Client: The target is UPF0145 protein C1880_03110, from the Terrabacteria group. Its sequence, possibly one domain of the protein, is: MIVTSADVVPGQNVQVLGLVRGNIVTSRHIGRDMMAGMKELVGGEIKSYTEMTDQARTVAEDRMIAEAERLGADAVVAMRFSSGSINPGTIEMLAYGTAVKFV
The starting design is a 72-residue minibinder: DEEDEDEKPVPGETERERILRLVRAQRKRMIRYIKRELKENPDADPREVVRLASNQFAIFLVMAKKLLKALQ

Here is the predicted structure of the unmutated complex.
């Protein structure tokens, strides 16, 4: 699956299949046990919120790609990330773009 | 007992075995968190509690996969 922030895939004519998106909603204050598990996995002090935010982008993108795959897409163009606070202590990471089929 | 078998290091385990053990432990921590949250907050929406916990576990899995690839 080609994923790009560009509006086109060079050398390809495309049929638009629709908007696709993937998101993840997280709490900054999810339980100490789960955060301690993350620290144990990496074997030391970590900047857990920074690493979790980076991995949240990966999860959101993967969920967007899965939606594009269900539509039979060959690519996602005009791909963007967006993040914001839904309410105090809860944030969303969103990936979205236009699913296209090569014709 | 608060500690699970998967939360305890296994003597002689490889790095791969350690990471896979920690994945099992983290899944159990997620379940324990969900049960505790629903017990302590009876007005909480169970779907939202599960959604938030599952999202945190999904993040853990991405990290674990990255570390497993680094062993290759």
């Amino acid at each position: 699956m080609i994923v790009t922030s560009a509006d086109v895939v060079p050398g390809q004519n495309v049929q638009v299949l629709g908007l696709v998106r993937g998101n993840i909603v997280t709490s900054r204050h999810i339980g100490r046990d789960m955060m301690a598990g993350m620290k144990e996995l990496v074997g030391g002090e970590i900047k857990s919120y920074t690493e979790m935010t980076d991995q949240a982008r990966t999860v959101a993108e993967d969920r967007m790609i899965a939606e594009a795959e269900r539509l039979g897409a060959d690519a996602v163009v005009a791909m963007r990330f967006s993040s914001g606070s839904i309410n105090p202590g809860t944030i969303e990471m969103l990936a979205y773009g236009t699913a296209v089929k090569f014709v | 007992d608060e500690e699970d078998e998967d939360e305890k290091p296994v003597p002689g385990e490889t790095e791969r075995e350690r990471i896979l053990r920690l994945v099992r432990a983290q899944r159990k921590r997620m379940i324990r968190y969900i049960k505790r949250e629903l017990k302590e907050n009876p007005d909480a929406d169970p779907r939202e509690v599960v959604r938030l916990a599952s999202n945190q576990f999904a993040i853990f899995l991405v990290m674990a996969k990255k570390l497993l690839k680094a062993l290759q």
How does it sit on the target?

Consultant: It lays two helices, its second and third, against the target's helical segments around Asp33 to Val42 and Glu51 to Arg63, and against the strand from Asn23 to Ser27. On the binder's helix 2, Ile19 and Leu22 pack on target Leu41, Arg29 pairs with target Glu40, Arg32 pairs with target Asp33, and Tyr33 rests on target Ile30. On helix 3, Asn55 hydrogen-bonds to target Arg63 and to the backbone of target Val25, while Phe60 and Met63 cover target Met38 and Leu41. Every structure and every binding effect discussed here is computed; nothing has been measured.

Client: Start with p.Phe57Val. Tell me whether this design gains or loses affinity for the target.

Consultant: Phe57, on binder helix 3, only grazes target Met34. Neither; predicted affinity is about unchanged, and the parent sequence stays as it is. Val57 grazes the same methionine, and Ala64 loses its packing on target Leu41. A side chain with so little contact probably has little to contribute, whatever its size.

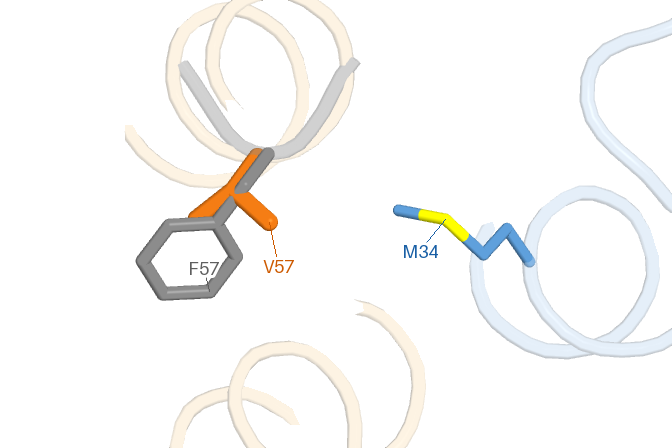
Close-up of p.Phe57Val, with the old side chain in gray, the new one in orange and target Met34 in blue. Throughout, dashed lines are the polar contacts of just the one model drawn; the description keeps to bonds found in a majority of the models.

Client: Before I put p.Arg51Gln with p.Leu52Glu on the order sheet, tell me: does the pair hurt binding to the target?

Consultant: Both sit at the start of binder helix 3. Arg51 lightly touches target Asn23, and Leu52 packs on target Val25. No, the pair is predicted to be essentially neutral, so the parent sequence is kept. Gln51 makes no steady contact and Glu52 only brushes target Ile30. Elsewhere, Val62 gains target Val59 while Ala64 loses target Leu41. The lost leucine packing was probably a small contribution.

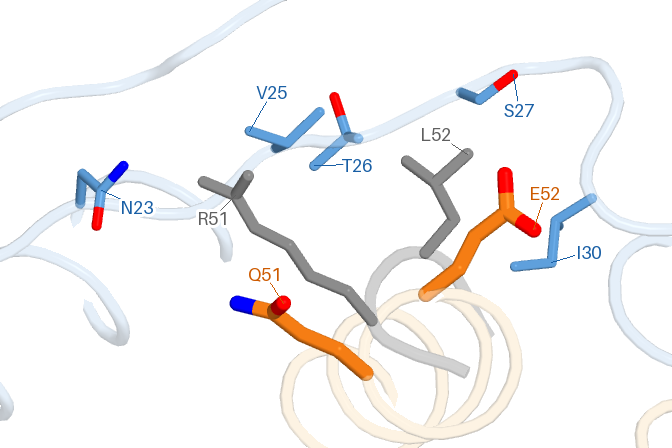
Close-up of p.Arg51Gln and p.Leu52Glu near target Asn23, Val25, Thr26, Ser27 and Ile30.

Client: Is this binder a worse binder after p.Met30Phe plus p.Leu52Lys than the parent sequence is?

Consultant: Met30, on helix 2, packs on target Met34; Leu52 again covers target Val25. No, it is predicted to bind about the same, and the parent sequence is unchanged. Phe30 keeps the packing on target Met34, as one greasy side chain can often stand in for another. Lys52 has no steady contact. Ile59 picks up target Thr26, while Gln56 lets go of target Met34.

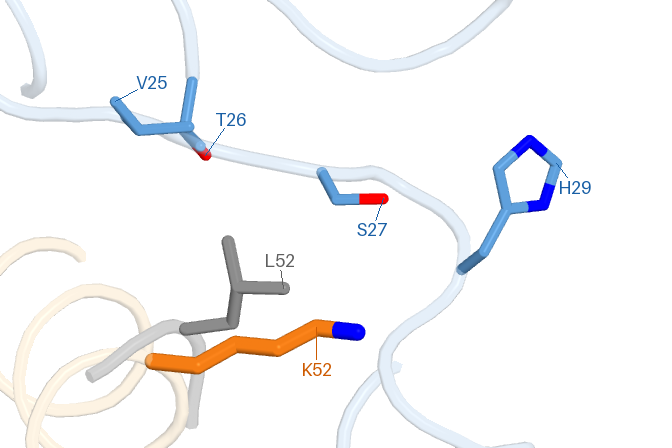
Close-up of p.Leu52Lys near target Val25, Thr26, Ser27 and His29.

Client: With respect to the target, would you kindly let me know whether p.Phe60Met is predicted to be an improvement on the parent sequence?

Consultant: Phe60 sits mid-interface on helix 3, packed on target Gly37, Met38 and Leu41. No, the two are predicted to be roughly equal, and the parent sequence carries on. Met60 still packs on target Met38 and Leu41 but leaves Gly37. Ile59 gains target Met38, and Ala64 loses target Leu41. Methionine is also large and greasy, which probably lets it fill much the same role.

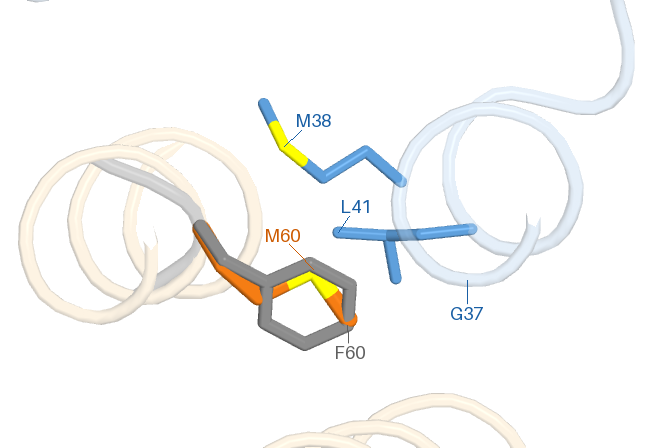
Close-up of p.Phe60Met against target Gly37, Met38 and Leu41.

Client: How would you characterise the impact of p.Leu52Tyr on the bound state?

Consultant: The leucine being replaced packs on target Val25. The bound state is predicted to be essentially unaltered, so the parent sequence stands. Tyr52 touches more of the target, packing on Val25, Thr26 and Thr90, and its own backbone hydrogen-bonds to Thr26. The contacts don't explain why this brings no predicted gain.

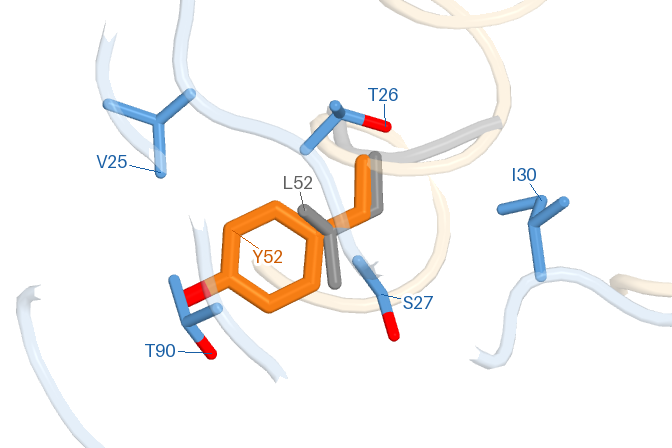
Close-up of p.Leu52Tyr near target Val25, Thr26, Ser27, Ile30 and Thr90.

Client: True or false: p.Arg36Ala makes the binder a weaker binder of the target.

Consultant: Arg36, near the end of the helix 2 contact surface, lightly touches target Asp33. False; predicted binding barely shifts, and the parent sequence is retained. Ala36 has no steady contact, and Gln56 loses its packing on target Met34. The charges of Arg36 and Asp33 are opposite, but so slight a contact was probably worth little.

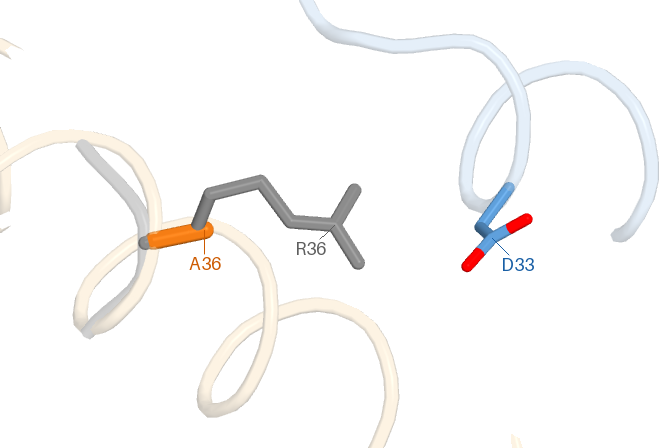
Close-up of p.Arg36Ala beside target Asp33.

Client: Next, p.Gln56Phe. Tell me whether this design gains or loses affinity for the target.

Consultant: Gln56, on helix 3, hydrogen-bonds to the backbone of target Ser27 and packs on target Ile30 and Met34. It is predicted to gain affinity, and this design becomes the parent sequence. Phe56 gives up the hydrogen bond but packs on target Ile30, Met34, Met35, Met38 and Met52. Tyr33 loses target Gly31. A greasy aromatic ring likely suits this methionine-rich patch better than a polar amide does.

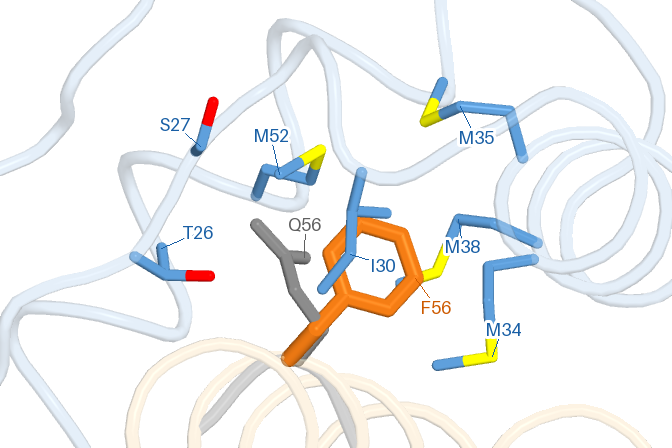
Close-up of p.Gln56Phe among target Thr26, Ser27, Ile30, Met34, Met35, Met38 and Met52.

Client: Before I put p.Leu52Thr with p.Ala58Gln on the order sheet, tell me: does the pair hurt binding to the target?

Consultant: In the new parent sequence, Leu52 packs on target Val25 and Thr26, and Ala58 lightly touches target Val59 and Arg63. Yes, binding is predicted to suffer, so the pair is dropped. Yet contacts are added: Thr52 packs on target Thr26 and Ser27, with a backbone hydrogen bond to Thr26, and Gln58 packs on Val59 and hydrogen-bonds to Arg63. Met63 also gains target Leu41. Asn55 loses its packing on target Val25, perhaps part of the cost, but the two edits can't be separated here.

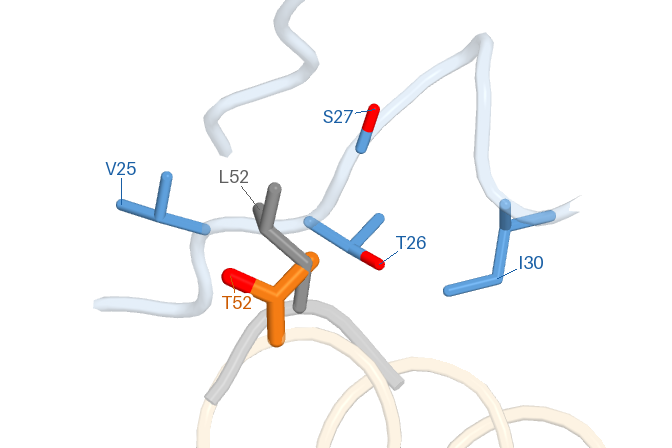
Close-up of p.Leu52Thr near target Val25, Thr26, Ser27 and Ile30.

Client: Is this binder a worse binder after p.Ile19Ala plus p.Leu22Glu than the parent sequence is?

Consultant: These are neighbours on helix 2: Ile19 packs on target Leu41, and Leu22 on target Glu40 and Leu41. Yes, it is predicted to bind worse, and the parent sequence is kept. Ala19 barely reaches target Leu41, Glu22 sits near the like-charged target Glu40, and Arg29 loses its salt bridge with that same Glu40. Less greasy cover and a repelling charge probably both count, though their shares are unknown.

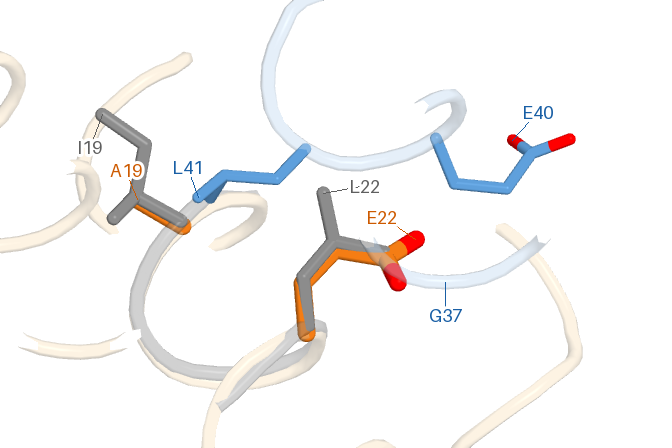
Close-up of p.Ile19Ala and p.Leu22Glu near target Gly37, Glu40 and Leu41.

Client: With respect to the target, would you kindly let me know whether p.Phe57Leu is predicted to be an improvement on the parent sequence?

Consultant: Phe57 has no steady target contact in this parent sequence. No, the two are predicted to be roughly equal, and nothing is carried forward. Leu57 has no steady contact either, so a neutral result is what one would expect, as with valine here earlier.

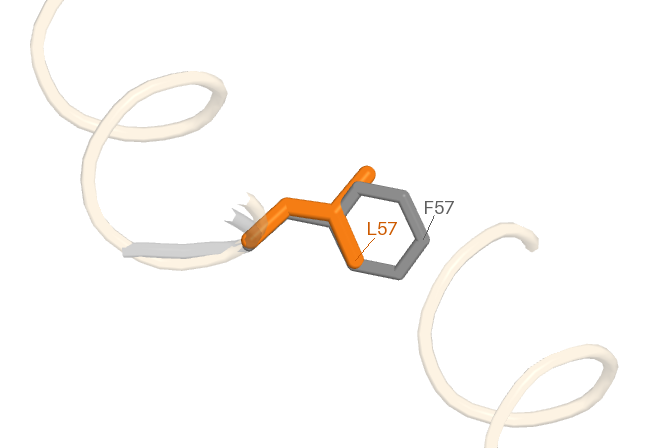
Close-up of p.Phe57Leu, with no target residue near enough to be drawn.

Client: How would you characterise the impact of p.Asn55Met on the bound state?

Consultant: Asn55, on helix 3, packs on target Ile24 and Val25 and hydrogen-bonds both to the backbone of Val25 and to Arg63. The bound state is predicted to be strongly destabilised, so the parent sequence stays. The modelled complex no longer settles into a reliable arrangement, which leaves no new contacts to interpret. Methionine's side chain is a poor substitute for an amide in hydrogen bonding, and that is the likely problem.

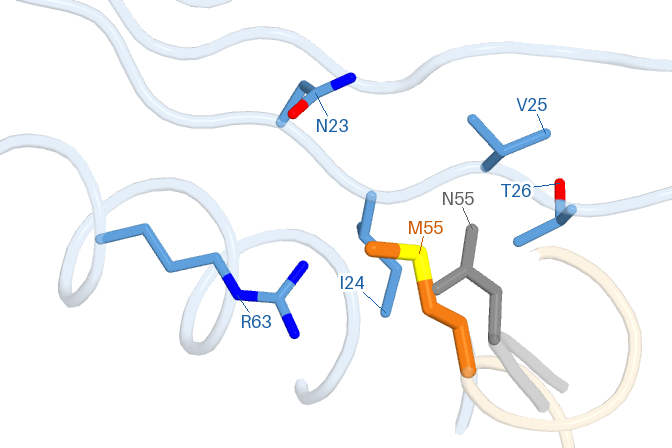
Close-up of p.Asn55Met near target Asn23, Ile24, Val25, Thr26 and Arg63.

Client: True or false: p.Arg51Tyr together with p.Phe60Trp makes the binder a weaker binder of the target.

Consultant: Arg51 lightly touches target Val25, while Phe60 packs on target Gly37, Met38 and Leu41. True; it is predicted to become much weaker, and the parent sequence is unchanged. Tyr51 packs on target Val25. Trp60 keeps all three of phenylalanine's contacts and adds a hydrogen bond to the backbone of Gly37, while Met63 loses target Met38. The listed contacts don't account for so large a drop. Tryptophan's extra bulk may be hard to fit, but either edit could be responsible.

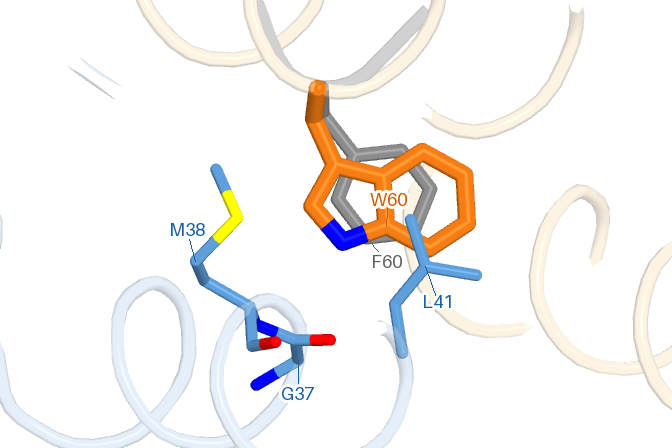
Close-up of p.Phe60Trp against target Gly37, Met38 and Leu41.

Client: Now p.Ala58Ser with p.Phe60Ala. Tell me whether this design gains or loses affinity for the target.

Consultant: Ala58 lightly touches target Val59 and Arg63; Phe60 packs on target Gly37, Met38 and Leu41. It is predicted to lose affinity, and the parent sequence is retained. Ser58 makes the same light contacts, but Ala60 reaches only target Met38. Ile59 swaps target Ala56 for Met38, and Ile19 loses target Leu41. The small alanine probably leaves part of the greasy surface uncovered, though the serine isn't cleared of blame.

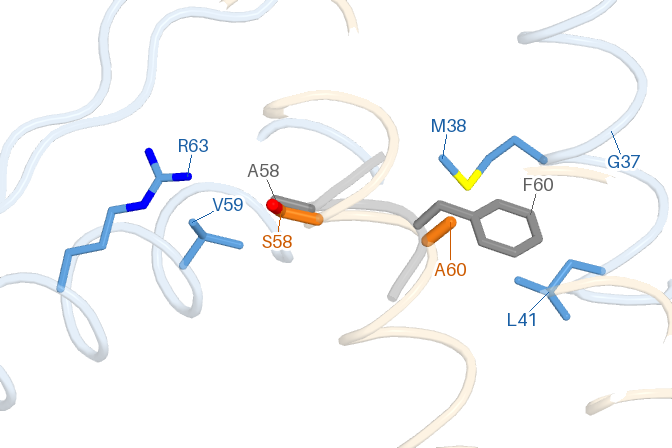
Close-up of p.Ala58Ser and p.Phe60Ala near target Gly37, Met38, Leu41, Val59 and Arg63.

Client: Before I put p.Arg21His with p.Ala58Tyr on the order sheet, tell me: does the pair hurt binding to the target?

Consultant: Arg21, on helix 2, lightly touches target Glu40, and Ala58 does the same to target Val59 and Arg63. Yes, binding is predicted to suffer, so the parent sequence continues. His21 has no steady contact. Tyr58 packs on target Val59 and Arg63, but Asn55 loses its hydrogen bond to Arg63 and Val62 loses target Thr58, while Leu52 gains Thr90. The large ring may be crowding its neighbours, though the histidine could also contribute.

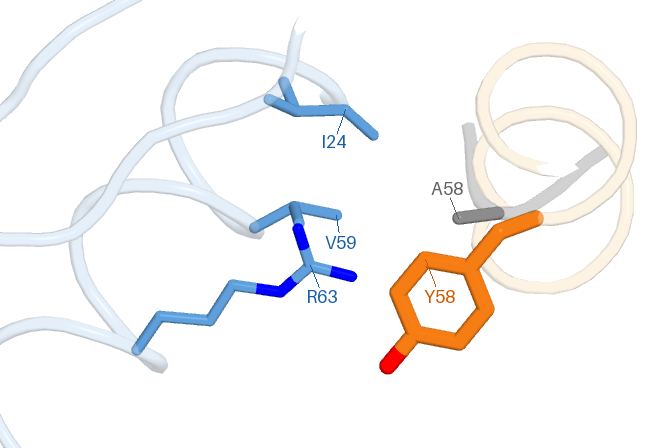
Close-up of p.Ala58Tyr near target Ile24, Val59 and Arg63.

Client: Is this binder a worse binder after p.Phe56Tyr than the parent sequence is?

Consultant: Phe56 packs on target Ile30, Met34, Met35, Met38 and Met52. Yes, it is predicted to bind worse, and phenylalanine stays. Tyr56 hydrogen-bonds to the backbone of target Ser27 and packs on Thr26, Ser27, Ile30 and Met52, but it leaves Met34, Met35 and Met38. The added hydroxyl is probably less at home among methionines, and the hydrogen bond doesn't make up for it in the prediction.

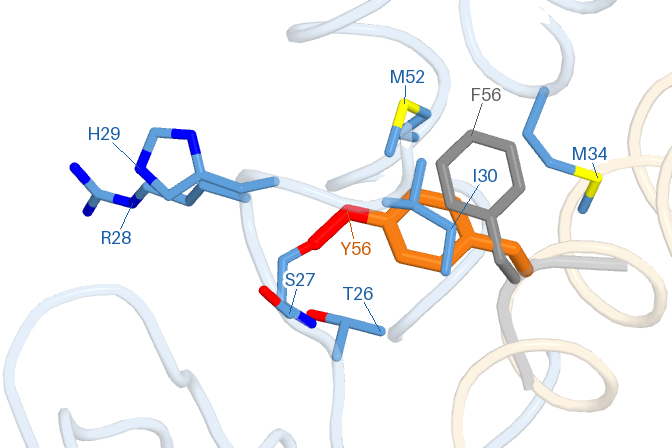
Close-up of p.Phe56Tyr near target Thr26, Ser27, Arg28, His29, Ile30, Met34 and Met52.

Client: With respect to the target, would you kindly let me know whether p.Leu52Ile with p.Asn55Asp is predicted to be an improvement on the parent sequence?

Consultant: Leu52 packs on target Val25 and Thr26. Asn55 packs on target Ile24 and Val25, with hydrogen bonds to the Val25 backbone and to Arg63. Yes, an improvement is predicted, and this design becomes the parent sequence. Asp55 keeps target Ile24 and the hydrogen bond to the Val25 backbone, and now forms a salt bridge with Arg63. Ile52 packs on target Ser27, and Tyr33 gains Met34. The new pairing of opposite charges is a likely contributor, but the edits come together, so neither earns sole credit.

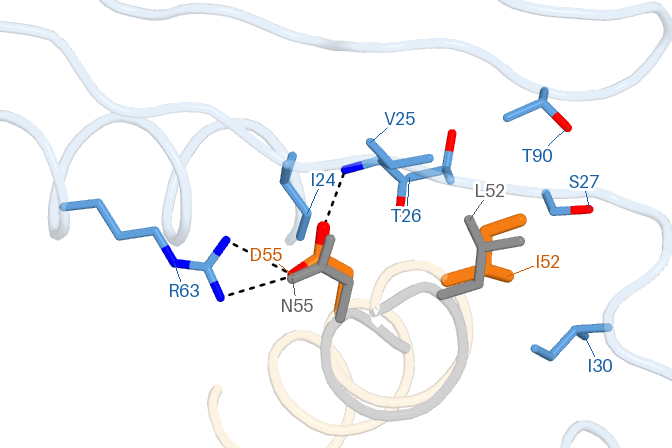
Close-up of p.Leu52Ile and p.Asn55Asp near target Ile24, Val25, Thr26, Ser27, Ile30, Arg63 and Thr90.

Client: How would you characterise the impact of p.Tyr33Leu on the bound state?

Consultant: Tyr33, on helix 2, packs on target Ile30 and Met34. The bound state is predicted to be strongly destabilised, and the parent sequence keeps its tyrosine. Leu33 still packs on both residues and adds target Asp33. Around it, Gln26 and Arg29 shift onto Met34, Ile52 gains Ile30, Arg29 loses its salt bridge with Glu40, and Phe56 loses Met35. Losing the aromatic ring and that salt bridge may matter, but the contacts don't fully explain so large a fall.

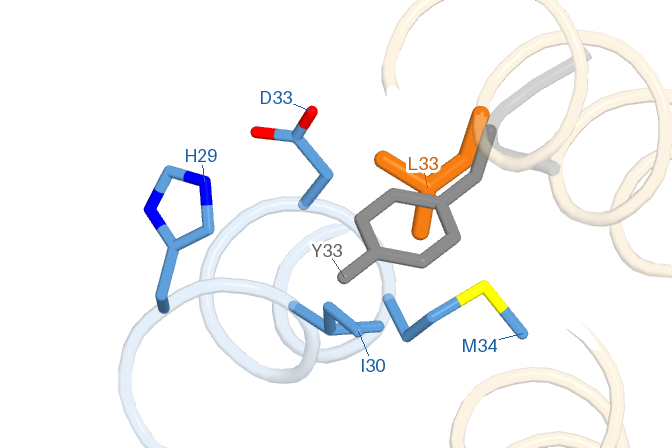
Close-up of p.Tyr33Leu near target His29, Ile30, Asp33 and Met34.

Client: Which design comes out best overall?

Consultant: The one carrying p.Gln56Phe, p.Leu52Ile and p.Asn55Asp, predicted to bind far better than the starting design: DEEDEDEKPVPGETERERILRLVRAQRKRMIRYIKRELKENPDADPREVVRIASDFFAIFLVMAKKLLKALQ

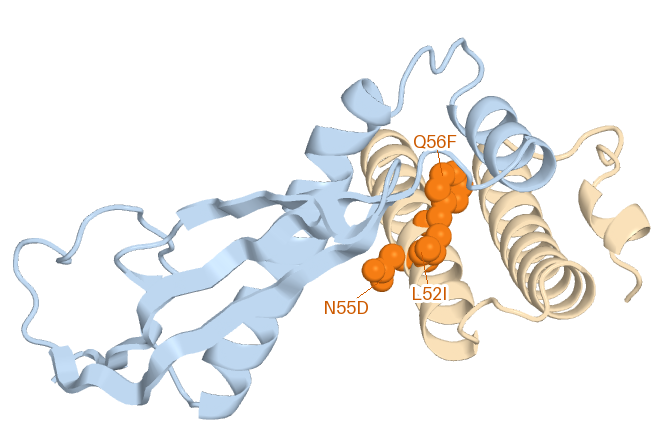
The whole final complex, target in pale blue and binder in pale orange, with the side chains that differ from the start shown as orange spheres.

Client: So what does this target want from a binder?

Consultant: The predictions favor a greasy centre with well-placed charge at its edges. Position 56 wants phenylalanine over the target's methionines; glutamine and tyrosine both do less well there. Position 60 accepts phenylalanine or methionine, while alanine and tryptophan appear only in pairs that lose, so a large but not oversized greasy residue is the safer choice. Positions 19 and 22 are best left greasy against target Leu41, and an acid near target Glu40 is best avoided, although those two edits are tested only together.

Position 55 needs a side chain that can hydrogen-bond near target Val25 and Arg63. Asparagine serves, methionine fails badly, and aspartate adds a salt bridge in a pair that improves. Position 33 favors tyrosine strongly over leucine. Position 58 is best kept as alanine: glutamine, serine and tyrosine all appear in losing pairs, though none is tested alone.

Position 52 is forgiving. Tyrosine alone is neutral, as are the pairs containing glutamate or lysine; threonine sits in a losing pair and isoleucine in a winning one. Positions 57 and 36 matter little in the changes tried. Above all, more contacts don't guarantee a better prediction: several edits add them and still lose.